The target's Glu24 is the residue to watch here. It is an acidic side chain on an exposed loop, and the starting antibody reaches it from both chains: VH Arg102 forms a salt bridge with it, VL Tyr54 hydrogen-bonds to it and VL Tyr36 packs against it. Two more acids, Asp18 and Glu34, lie on the VH side. A less polar stretch, Phe64 to Ile65 and Gly93 to Ala95, faces VL.

The target is the PolC-type DNA polymerase III of Flavonifractor plautii, possibly only one domain of it. PolC enzymes copy the chromosome in many Gram-positive bacteria. Both the structures and the verdicts on binding are computed, the verdicts from how the predicted interfaces score; nothing was measured.

Target sequence: MTTLEVCYEFYLRGFHFDTISIYESEATKFKVTENGLLPPFTAVHGLGETAAIDTVEKRKKKTFISIEEFSMCCNKLSKTHIEQLKKLGAFAGMAETSQITLF

The binder is an antibody Fv, numbered sequentially along each chain.

Starting VH and VL: VH: EVQLVESGGGLVQPGGSLRLSCATSGYDFDLYYTHWVRQAPGKGLEWVASIKVGIEKTNYNQRFKGRFTISLDKSKRTAYLQMNSLRAEDTAVYYCASSLHRYFLYWGQGTLVTVSS VL: DIQMTQSPSSLSASVGDRVTITCRASQSLSDDLNRYLHWYQQKPGKAPKVLISYVASLQSGVPSRFSGSGSGTDFTLTISSLQPEDFATYYCQHSYNGLNTFGQGTKVEIK

Predicted complex (target, then binder):
């Protein structure tokens, strides 16, 4: 049973999920919050435990200016994982890059 | 295009009541939080209330002592702020805002509430 | 209850100046997520707009002359080279456990 199938079963039982967050989601475990369950990084299809743990360790040491910086720092995440995180809302309105297009 | 449009502001006497509306479009209403944030003339921002739309879970600024209630009509993609026992210090522009995470990503234009005899 | 205090309350600066605005928490934020600090810009007659989330993360469309930093109790918003369009009031905001607190604001005036 995949992590997504487990999430669907929780939804059917009346549990609600919060949006996966690059700063708040745990590596492998759902976090119980006042607003429901916060999915782990391993809830992303094809994102394994090693990559998830590395991401959590990397974020402990800094905040990321942009999605580009996140992707470069969390280098066990593939381009596909970054695109999945974008679609899931993990970055919200965060800038793609730190470079100014007008300069 | 994301839009939040507040309405229902106006002049009301102290002790009166008023209900504000926030009509939303252009995003998944059920996935986001909806908030009310107010700003008294010449003053700073003050958070009033929030609701996680999908589960209808509310959080309130304790300063309002249960006078204000946030609610929803999901079929209209609309949030409300019921304000009771209004006081002069409640005079402010009331903004509707939405968030996916812990910061207010989208904002409406605000609606003015004036509490005055 | 965490209170956020901004300084200065207002400032005047020239185009091209480096401007720093601080936001101080009334108690130390937890190591886990002292990152729940966000910055907003509000121009006269307009709604606020988020500039920076989670201390340092730049929002889309915001110029890179804006930057944020800090930890513990002290956080800063820096404008590396002030532009005429940066005339505005700036707010920090902290979110914890479903509760939200704004700083009192810092008005930036361009000379």
């Amino acid at each position: 049973m995949t992590t997504l199938e487990v999430c669907y079963e929780f939804y059917l039982r009346g549990f609600h999920f919060d949006t996966i967050s690059i700063y708040e989601s745990e590596a492998t475990k759902f976090k119980v919050t006042e607003n429901g369950l916060l999915p782990p990084f391993t809830a992303v299809h094809g994102l394994g435990e090693t990559a998830a743990i590395d991401t959590v360790e990397k974020r402990k040491k800094k905040t990321f200016i942009s999605i580009e910086e996140f992707s470069m720092c969390c280098n066990k995440l593939s381009k596909t994982h970054i695109e999945q995180l974008k679609k899931l809302g993990a970055f919200a309105g965060m800038a793609e890059t730190s470079q100014i297009t007008l300069f | 295009e994301v839009q939040l449009v507040e309405s229902g502001g106006g002049l009301v006497q102290p002790g009166g009541s008023l209900r504000l509306s926030c009509a939303t479009s252009g995003y998944d209403f059920d996935l986001y939080y909806t908030h009310w944030v107010r700003q008294a003339p010449g003053k700073g921002l003050e958070w009033v209330a929030s609701i996680k739309v999908g589960i209808e879970k509310t959080n309130y600024n304790q300063r309002f002592k249960g006078r204000f209630t946030i609610s929803l009509d999901k079929s209209k993609r609309t949030a409300y702020l019921q304000m009771n026992s209004l006081r002069a210090e409640d005079t402010a522009v009331y903004y509707c805002a939405s968030s996916l995470h812990r910061y207010f990503l989208y904002w409406g234009q605000g609606t003015l509430v004036t509490v005055s005899s | 209850d965490i209170q956020m205090t901004q300084s200065p309350s207002s400032l005047s600066a020239s185009v091209g100046d480096r401007v720093t605005i601080t936001c101080r928490a009334s108690q130390s934020l937890s190591d886990d997520l002292n990152r729940y600090l966000h910055w907003y810009q509000q121009k006269p007659g307009k709604a606020p707009k988020v500039l920076i989330s989670y201390v340092a993360s730049l929002q889309s469309g915001v110029p890179s002359r804006f930057s944020g930093s800090g930890s513990g109790t002290d956080f800063t918003l820096t404008i590396s080279s002030l532009q005429p369009e940066d005339f505005a009031t700036y707010y920090c905001q902290h979110s914890y456990n479903g509760l939200n607190t704004f700083g009192q604001g810092t008005k930036v005036e361009i000379k």

Each trial alters the best design so far, the baseline.

## Trial 1: VH Gly54Ala/VL Gln59Leu

VH Gly54, in CDR-H2, has no steady contact with the target. VL Gln59, in CDR-L2, packs on the target's Gly93.

What VH Gly54Ala/VL Gln59Leu does, basically, is boost predicted binding, and both mutations join the baseline. Leu59 still packs on Gly93, while Ala54 just grazes His16. A nonpolar side chain probably suits the surface around Gly93 better than an amide, though the trial can't separate the two changes.

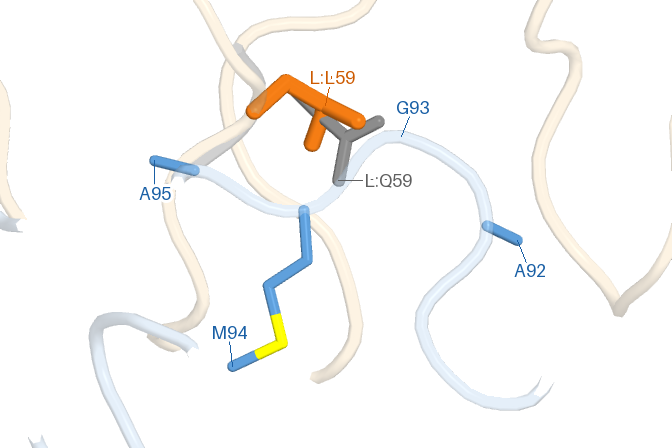
VL Gln59Leu near the target's Ala92, Gly93, Met94 and Ala95, with the old side chain in gray, the new one in orange and the target in blue. The close-ups each come from a single predicted structure, whose polar contacts are dashed; the text follows the consensus of the predictions, so the two can differ.

## Trial 2: VH Tyr33Gly/VH Arg102Lys

VH Tyr33, in CDR-H1, packs on and hydrogen-bonds to the target's Asn35. VH Arg102, in CDR-H3, packs on Glu24 and forms a salt bridge with it.

Carrying VH Tyr33Gly/VH Arg102Lys, the binder is probably a much weaker binder than the baseline, which stays unchanged. Gly33 has no side chain and loses Asn35. Lys102 keeps its salt bridge with Glu24 and adds one with Glu34, so lost charge can't be the explanation. The empty space at 33 may be part of it.

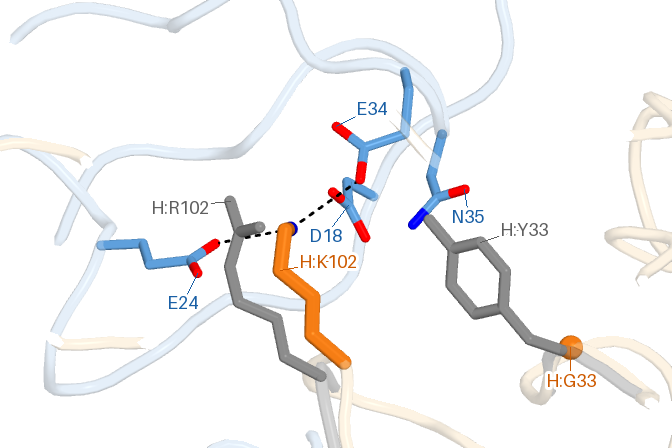
VH Arg102Lys and VH Tyr33Gly near the target's Asp18, Glu24, Glu34 and Asn35.

## Trial 3: VH Leu100Phe/VL Leu33Ile

VH Leu100, in CDR-H3, packs on the target's Thr19, Gly89 and Ala92. VL Leu33, in CDR-L1, has no steady contact.

The interaction made by the VH Leu100Phe/VL Leu33Ile variant is predicted to lose a great deal of strength against the baseline, so neither mutation is kept. Phe100 touches the same three residues and Ile33 still touches none, so the contacts don't explain the fall. One possibility is that the bulkier ring fits less comfortably among these small residues.

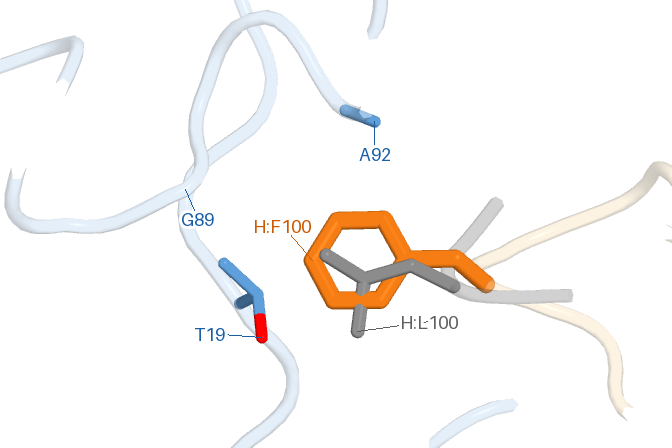
VH Leu100Phe near the target's Thr19, Gly89 and Ala92.

## Trial 4: VH Tyr33Leu/VH Ile55Tyr

VH Tyr33 again starts with its packing and hydrogen bond to the target's Asn35. VH Ile55, in CDR-H2, packs on His16 and Asn35.

VH Tyr33Leu/VH Ile55Tyr in the binder is expected to leave affinity for the target about intact, and the baseline stands. Leu33 keeps the packing but not the hydrogen bond. Tyr55 keeps both its neighbors and adds hydrogen bonds to the backbone of Asn35 and Gly36. The polar contact lost at 33 may be offset by those gained at 55.

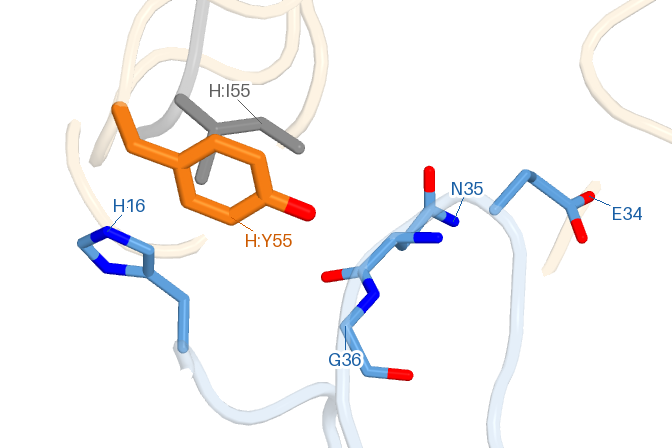
VH Ile55Tyr near the target's His16, Glu34, Asn35 and Gly36.

## Trial 5: VH Arg102Lys/VL Ser60Ile

VH Arg102 holds the target's Glu24 as before. VL Ser60, in CDR-L2, pairs with Gly93 backbone to backbone.

With VH Arg102Lys/VL Ser60Ile, the association of this binder with the target seems, by prediction, to deteriorate badly, and the baseline is retained. Lys102 keeps the salt bridge, and Ile60 keeps the backbone bond while also packing on Gly93 and Met94. VL Tyr54, however, loses its hydrogen bond to Glu24. Lysine's narrower charged group may organize this acidic spot less well than arginine's, but Ile60 could share the blame.

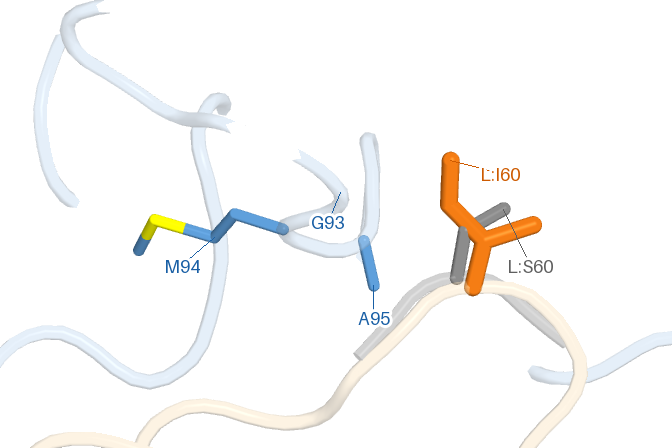
VL Ser60Ile near the target's Gly93, Met94 and Ala95.

## Trial 6: VL Leu33Glu/VL Tyr36Lys

Both residues are in CDR-L1. Leu33 makes no steady contact, and Tyr36 packs on the target's Glu24.

What VL Leu33Glu/VL Tyr36Lys does, basically, is leave predicted binding about as it was, so the baseline carries on. Glu33 still reaches nothing. Lys36 packs on Glu24 and gains a salt bridge with it. Since VH Arg102 already pairs with that acid, a second positive charge may add little.

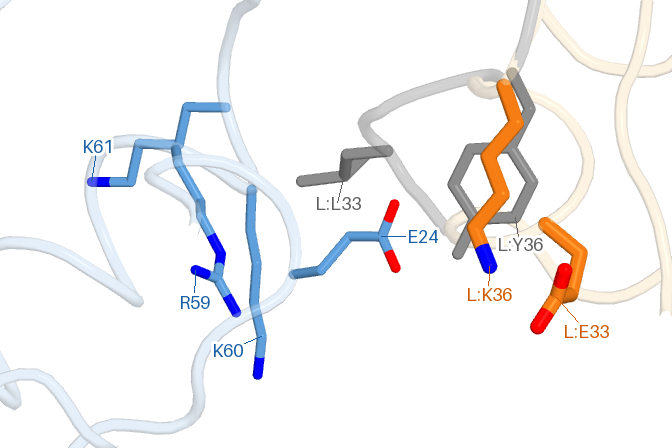
VL Tyr36Lys and VL Leu33Glu near the target's Glu24, Arg59, Lys60 and Lys61.

## Trial 7: VL Tyr36His/VL Asn97His

VL Tyr36 packs on the target's Glu24. VL Asn97, in CDR-L3, only grazes Glu34.

Carrying VL Tyr36His/VL Asn97His, the binder is probably not much different from the baseline, which is left alone. His36 still packs on Glu24, and His97 touches Glu34 as lightly as Asn97 did. With the main contacts preserved, a level result is unsurprising.

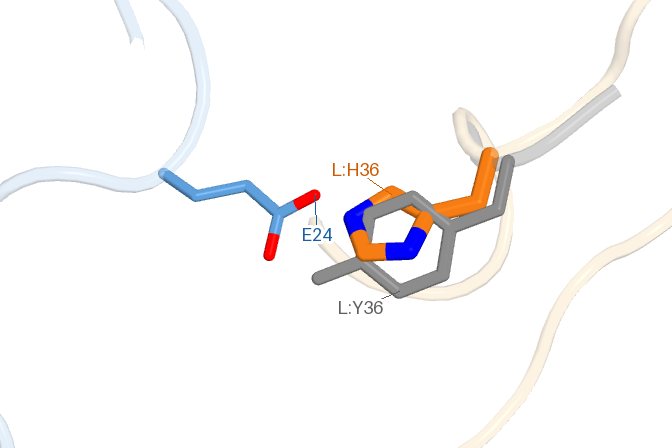
VL Tyr36His near the target's Glu24.

## Trial 8: VH Arg102His/VL Tyr54Leu

This pair changes two of the side chains that hold the target's Glu24: VH Arg102, through its salt bridge, and VL Tyr54, in CDR-L2, through a hydrogen bond. Tyr54 also packs on Tyr23.

The interaction made by the VH Arg102His/VL Tyr54Leu variant is predicted to lose much of its strength against the baseline, and both mutations are dropped. The model can't place either new side chain with confidence. Leucine can't hydrogen-bond through its side chain, and histidine carries a full positive charge less readily than arginine, so Glu24 is probably left poorly matched.

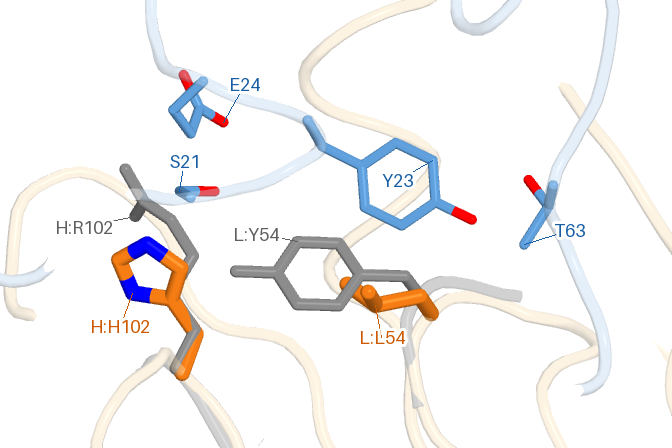
VL Tyr54Leu and VH Arg102His near the target's Ser21, Tyr23, Glu24 and Thr63.

## Trial 9: VL Tyr54Gly/VL Ser57Phe

VL Tyr54 packs on the target's Tyr23 and bonds to Glu24. VL Ser57, also in CDR-L2, hydrogen-bonds to Tyr23 and to the backbone of Phe64, and packs on Met94.

VL Tyr54Gly/VL Ser57Phe in the binder is expected to lower affinity for the target sharply, so the baseline remains. Gly54 merely brushes Thr63. Phe57 packs widely, from Ile22 to Met94, yet that added grease doesn't rescue the design. Losing the tyrosine's ring and hydroxyl is a likely cause, with crowding by Phe57 another.

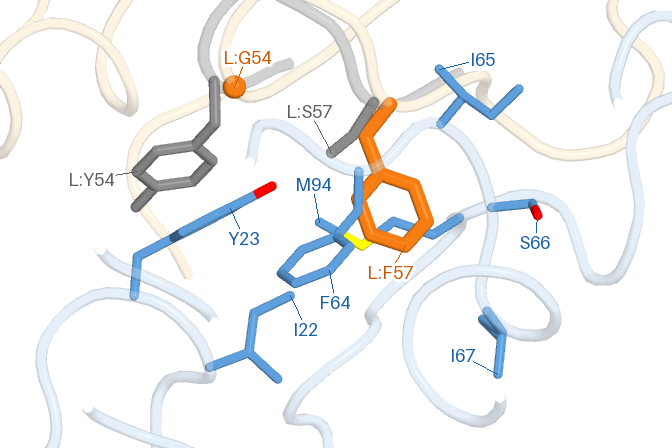
VL Ser57Phe and VL Tyr54Gly near the target's Ile22, Tyr23, Phe64, Ile65, Ser66, Ile67 and Met94.

## Trial 10: VH Leu100Val/VL Leu58Phe

VH Leu100 packs on the target's Thr19, Gly89 and Ala92. VL Leu58, in CDR-L2, pairs through its backbone with Ile65 and Ala95, and its side chain packs on Ser98.

With VH Leu100Val/VL Leu58Phe, the association of this binder with the target seems, in the model, to deteriorate severely, and the baseline is untouched. Val100 loses Gly89. Phe58 keeps the backbone pairing but loses Ser98. Valine is probably too short at 100, though Phe58 may contribute.

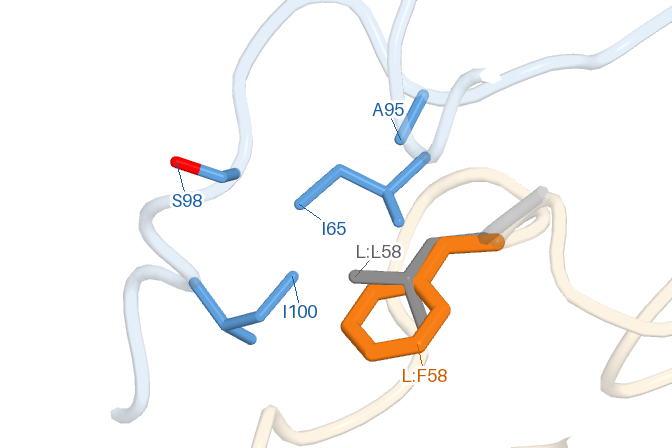
VL Leu58Phe near the target's Ile65, Ala95, Ser98 and Ile100.

## Trial 11: VH Lys57Met/VH Leu105Glu

VH Lys57, in CDR-H2, packs on the target's Glu34. VH Leu105, in CDR-H3, lightly touches Ala92 and Gly93.

What VH Lys57Met/VH Leu105Glu does, basically, is greatly reduce predicted binding, so neither mutation goes forward. Met57 packs on Glu34 and Asn35, and Glu105 touches what Leu105 did. The contacts barely register the damage. Charge might: one mutation removes a positive group beside an acid, and the other puts a negative one in a largely nonpolar spot.

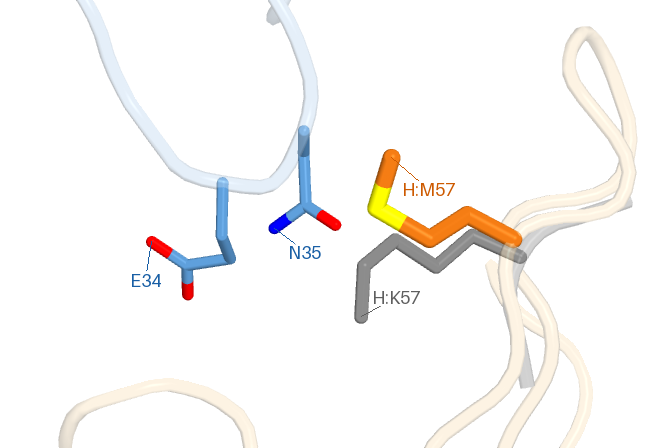
VH Lys57Met near the target's Glu34 and Asn35.

## Trial 12: VL Leu58Arg/VL Leu59Gln

VL Leu58 packs on the target's Ser98 besides its backbone pairing. VL Leu59 packs on Gly93.

Carrying VL Leu58Arg/VL Leu59Gln, the binder is probably a weaker binder than the baseline, which holds its place. Arg58 keeps the backbone bonds but packs on Ile65 instead of Ser98. Gln59 has only loose contacts from Ala92 to Ala95. Two polar side chains probably suit this stretch less well than two leucines.

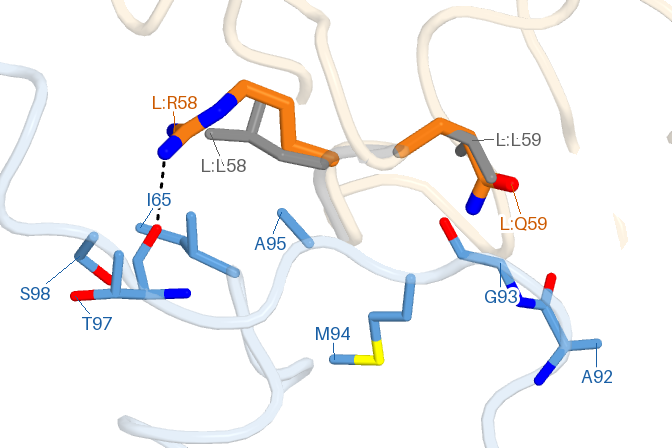
VL Leu58Arg and VL Leu59Gln near the target's Ile65, Ala92, Gly93, Met94, Ala95, Thr97 and Ser98.

## Trial 13: VH Ile55Gln/VL Leu59Val

VH Ile55 packs on the target's His16 and Asn35, and VL Leu59 on Gly93.

The interaction made by the VH Ile55Gln/VL Leu59Val variant is predicted to lose strength against the baseline, which is kept. Gln55 still packs on His16 and swaps its packing on Asn35 for a hydrogen bond to that residue's backbone. Val59 touches Gly93, Met94 and Ala95 only loosely, perhaps because it is shorter than leucine.

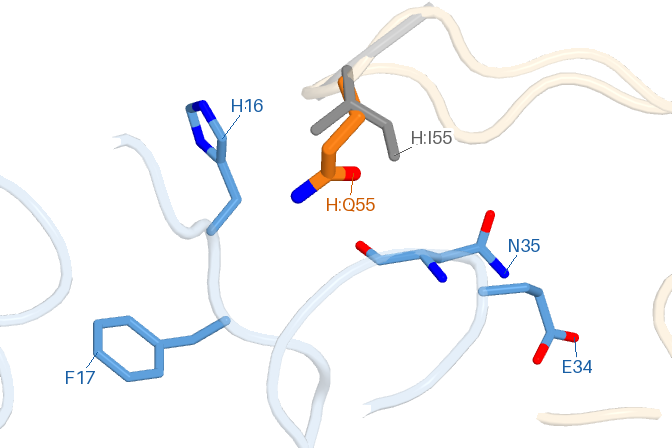
VH Ile55Gln near the target's His16, Phe17, Glu34 and Asn35.

## Trial 14: VH Tyr33Lys/VL Ala56Ser

VH Tyr33 packs on and hydrogen-bonds to the target's Asn35. VL Ala56, in CDR-L2, packs on Thr63.

VH Tyr33Lys/VL Ala56Ser in the binder is expected to raise affinity for the target, and both mutations enter the baseline. Lys33 keeps a hydrogen bond to Asn35 and gains a salt bridge with Glu34, while Ser56 hydrogen-bonds to Thr63. VH Lys52 loses its salt bridge with Asp18. A positive charge facing Glu34 is the likeliest benefit, but Ser56 may help too.

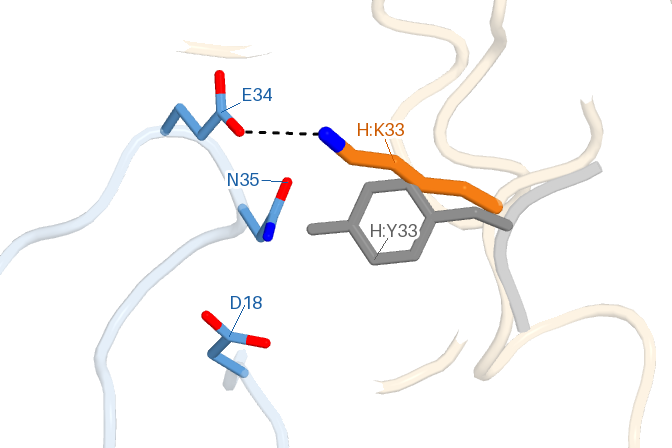
VH Tyr33Lys near the target's Asp18, Glu34 and Asn35.

## Trial 15: VH Leu100Met/VL Ser56Ile

VH Leu100 packs on the target's Thr19, Gly89 and Ala92. VL Ser56 now hydrogen-bonds to Thr63.

With VH Leu100Met/VL Ser56Ile, the association of this binder with the target seems, by prediction, to deteriorate greatly, and the baseline keeps its leucine and serine. Met100 loses Ala92. Ile56 gives up the hydrogen bond to pack on Thr63, Phe64 and Ile65. Either the altered shape at 100 or the bulk at 56 could be responsible.

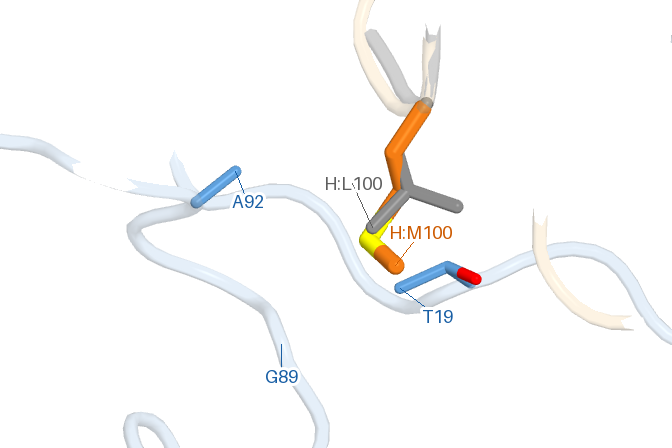
VH Leu100Met near the target's Thr19, Gly89 and Ala92.

## Trial 16: VH Leu31Lys/VL Ser56Ala

VH Leu31, in CDR-H1, grazes the target's Thr19. VL Ser56 hydrogen-bonds to Thr63.

What VH Leu31Lys/VL Ser56Ala does, basically, is leave predicted binding roughly unchanged, and the baseline stays put. Lys31 grazes Thr19 just as Leu31 did, and Ala56 packs on Thr63 without the hydrogen bond. Elsewhere, VH Lys57 gains a salt bridge with Glu34. Small side chains at 56 may be close to interchangeable, unless Lys31 is masking a loss.

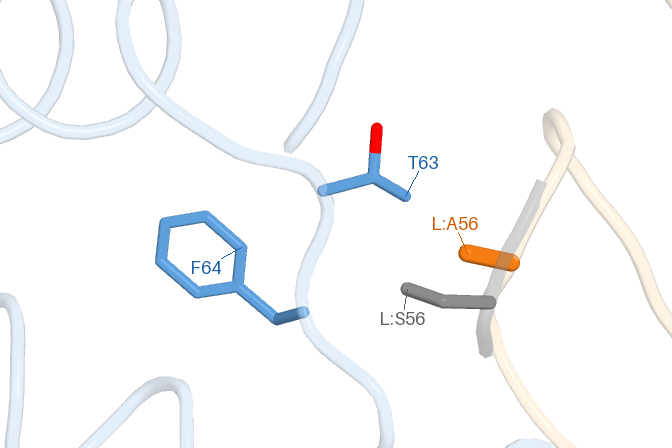
VL Ser56Ala near the target's Thr63 and Phe64.

## Trial 17: VH Asp30Glu/VL Ser56Val

VH Asp30, in CDR-H1, has no steady contact with the target. VL Ser56 holds its hydrogen bond to Thr63.

Carrying VH Asp30Glu/VL Ser56Val, the binder is probably a far weaker binder than the baseline, which is unchanged. Glu30 still touches nothing. Val56 packs on Thr63 and Phe64, while nearby VL Arg35 loses its hydrogen bonds to the backbone of Arg59 and Lys60. A branched, greasy side chain at 56 may disturb its surroundings.

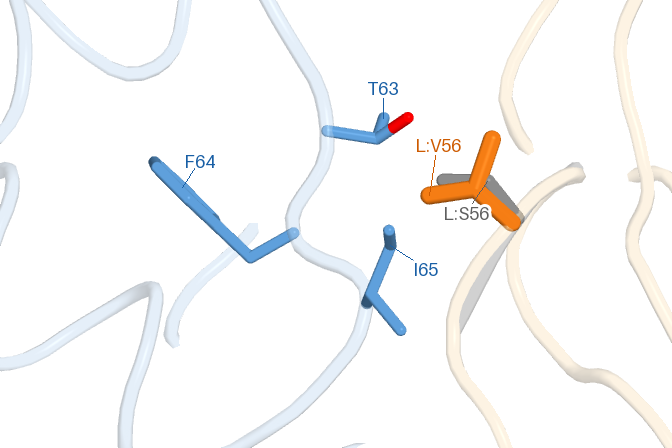
VL Ser56Val near the target's Thr63, Phe64 and Ile65.

## Trial 18: VH Leu31Gln/VL Ser57Gly

VH Leu31 grazes the target's Thr19. VL Ser57 hydrogen-bonds to Tyr23 and to the backbone of Phe64, and packs on Met94.

The interaction made by the VH Leu31Gln/VL Ser57Gly variant is predicted to gain strength over the baseline, and both mutations are adopted. Gln31 hydrogen-bonds to Thr19 and to the backbone of Phe17, and VH Lys52 regains its salt bridge with Asp18. Gly57 keeps only light contacts. The new polar contacts at 31 probably outweigh those given up at 57.

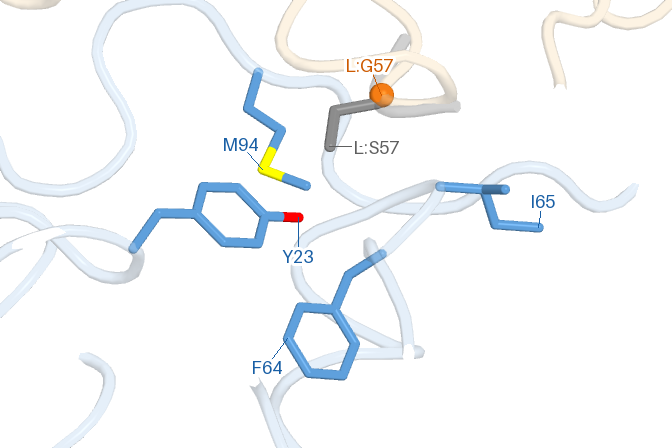
VL Ser57Gly near the target's Tyr23, Phe64, Ile65 and Met94.

This last variant is the best design overall, predicted to bind far better than the start. It carries VH Leu31Gln, Tyr33Lys and Gly54Ala, with VL Ala56Ser, Ser57Gly and Gln59Leu.

Final VH and VL: VH: EVQLVESGGGLVQPGGSLRLSCATSGYDFDQYKTHWVRQAPGKGLEWVASIKVAIEKTNYNQRFKGRFTISLDKSKRTAYLQMNSLRAEDTAVYYCASSLHRYFLYWGQGTLVTVSS VL: DIQMTQSPSSLSASVGDRVTITCRASQSLSDDLNRYLHWYQQKPGKAPKVLISYVSGLLSGVPSRFSGSGSGTDFTLTISSLQPEDFATYYCQHSYNGLNTFGQGTKVEIK

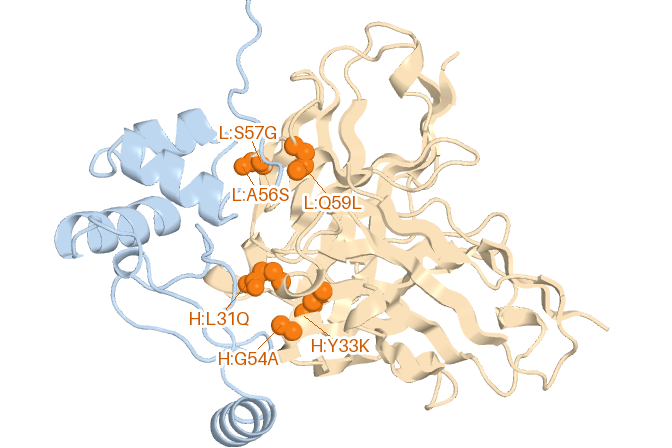
The whole final complex, with the target in pale blue, the binder in pale orange and the side chains that differ from the start as orange spheres.

## What this target wants from a binder

The predictions favor matching the acids first. Keep arginine at VH 102 against Glu24: lysine and histidine both appear only in much weaker designs, though always beside another mutation. Keep VL Tyr54 there too, with the same caveat. VL 36 is more forgiving, since lysine and histidine both pass. Lysine at VH 33 suits Glu34 and Asn35, and glutamine at VH 31 suits Phe17 and Thr19.

Leucine looks best at VH 100, where phenylalanine, valine and methionine all coincide with large losses. It is also favored at VL 59, over glutamine and valine, and probably at VL 58. VL 56 seems to want something small, serine or alanine, and VL 57 tolerates glycine.

Avoid bulky greasy side chains at VL 56 and, more tentatively, VL 57. Be wary of removing the positive charge at VH 57 or adding a negative one at VH 105. Extra contacts alone are a poor guide: several variants gain them and are still predicted to bind worse. Because every trial pairs two mutations, these are leanings to test one at a time.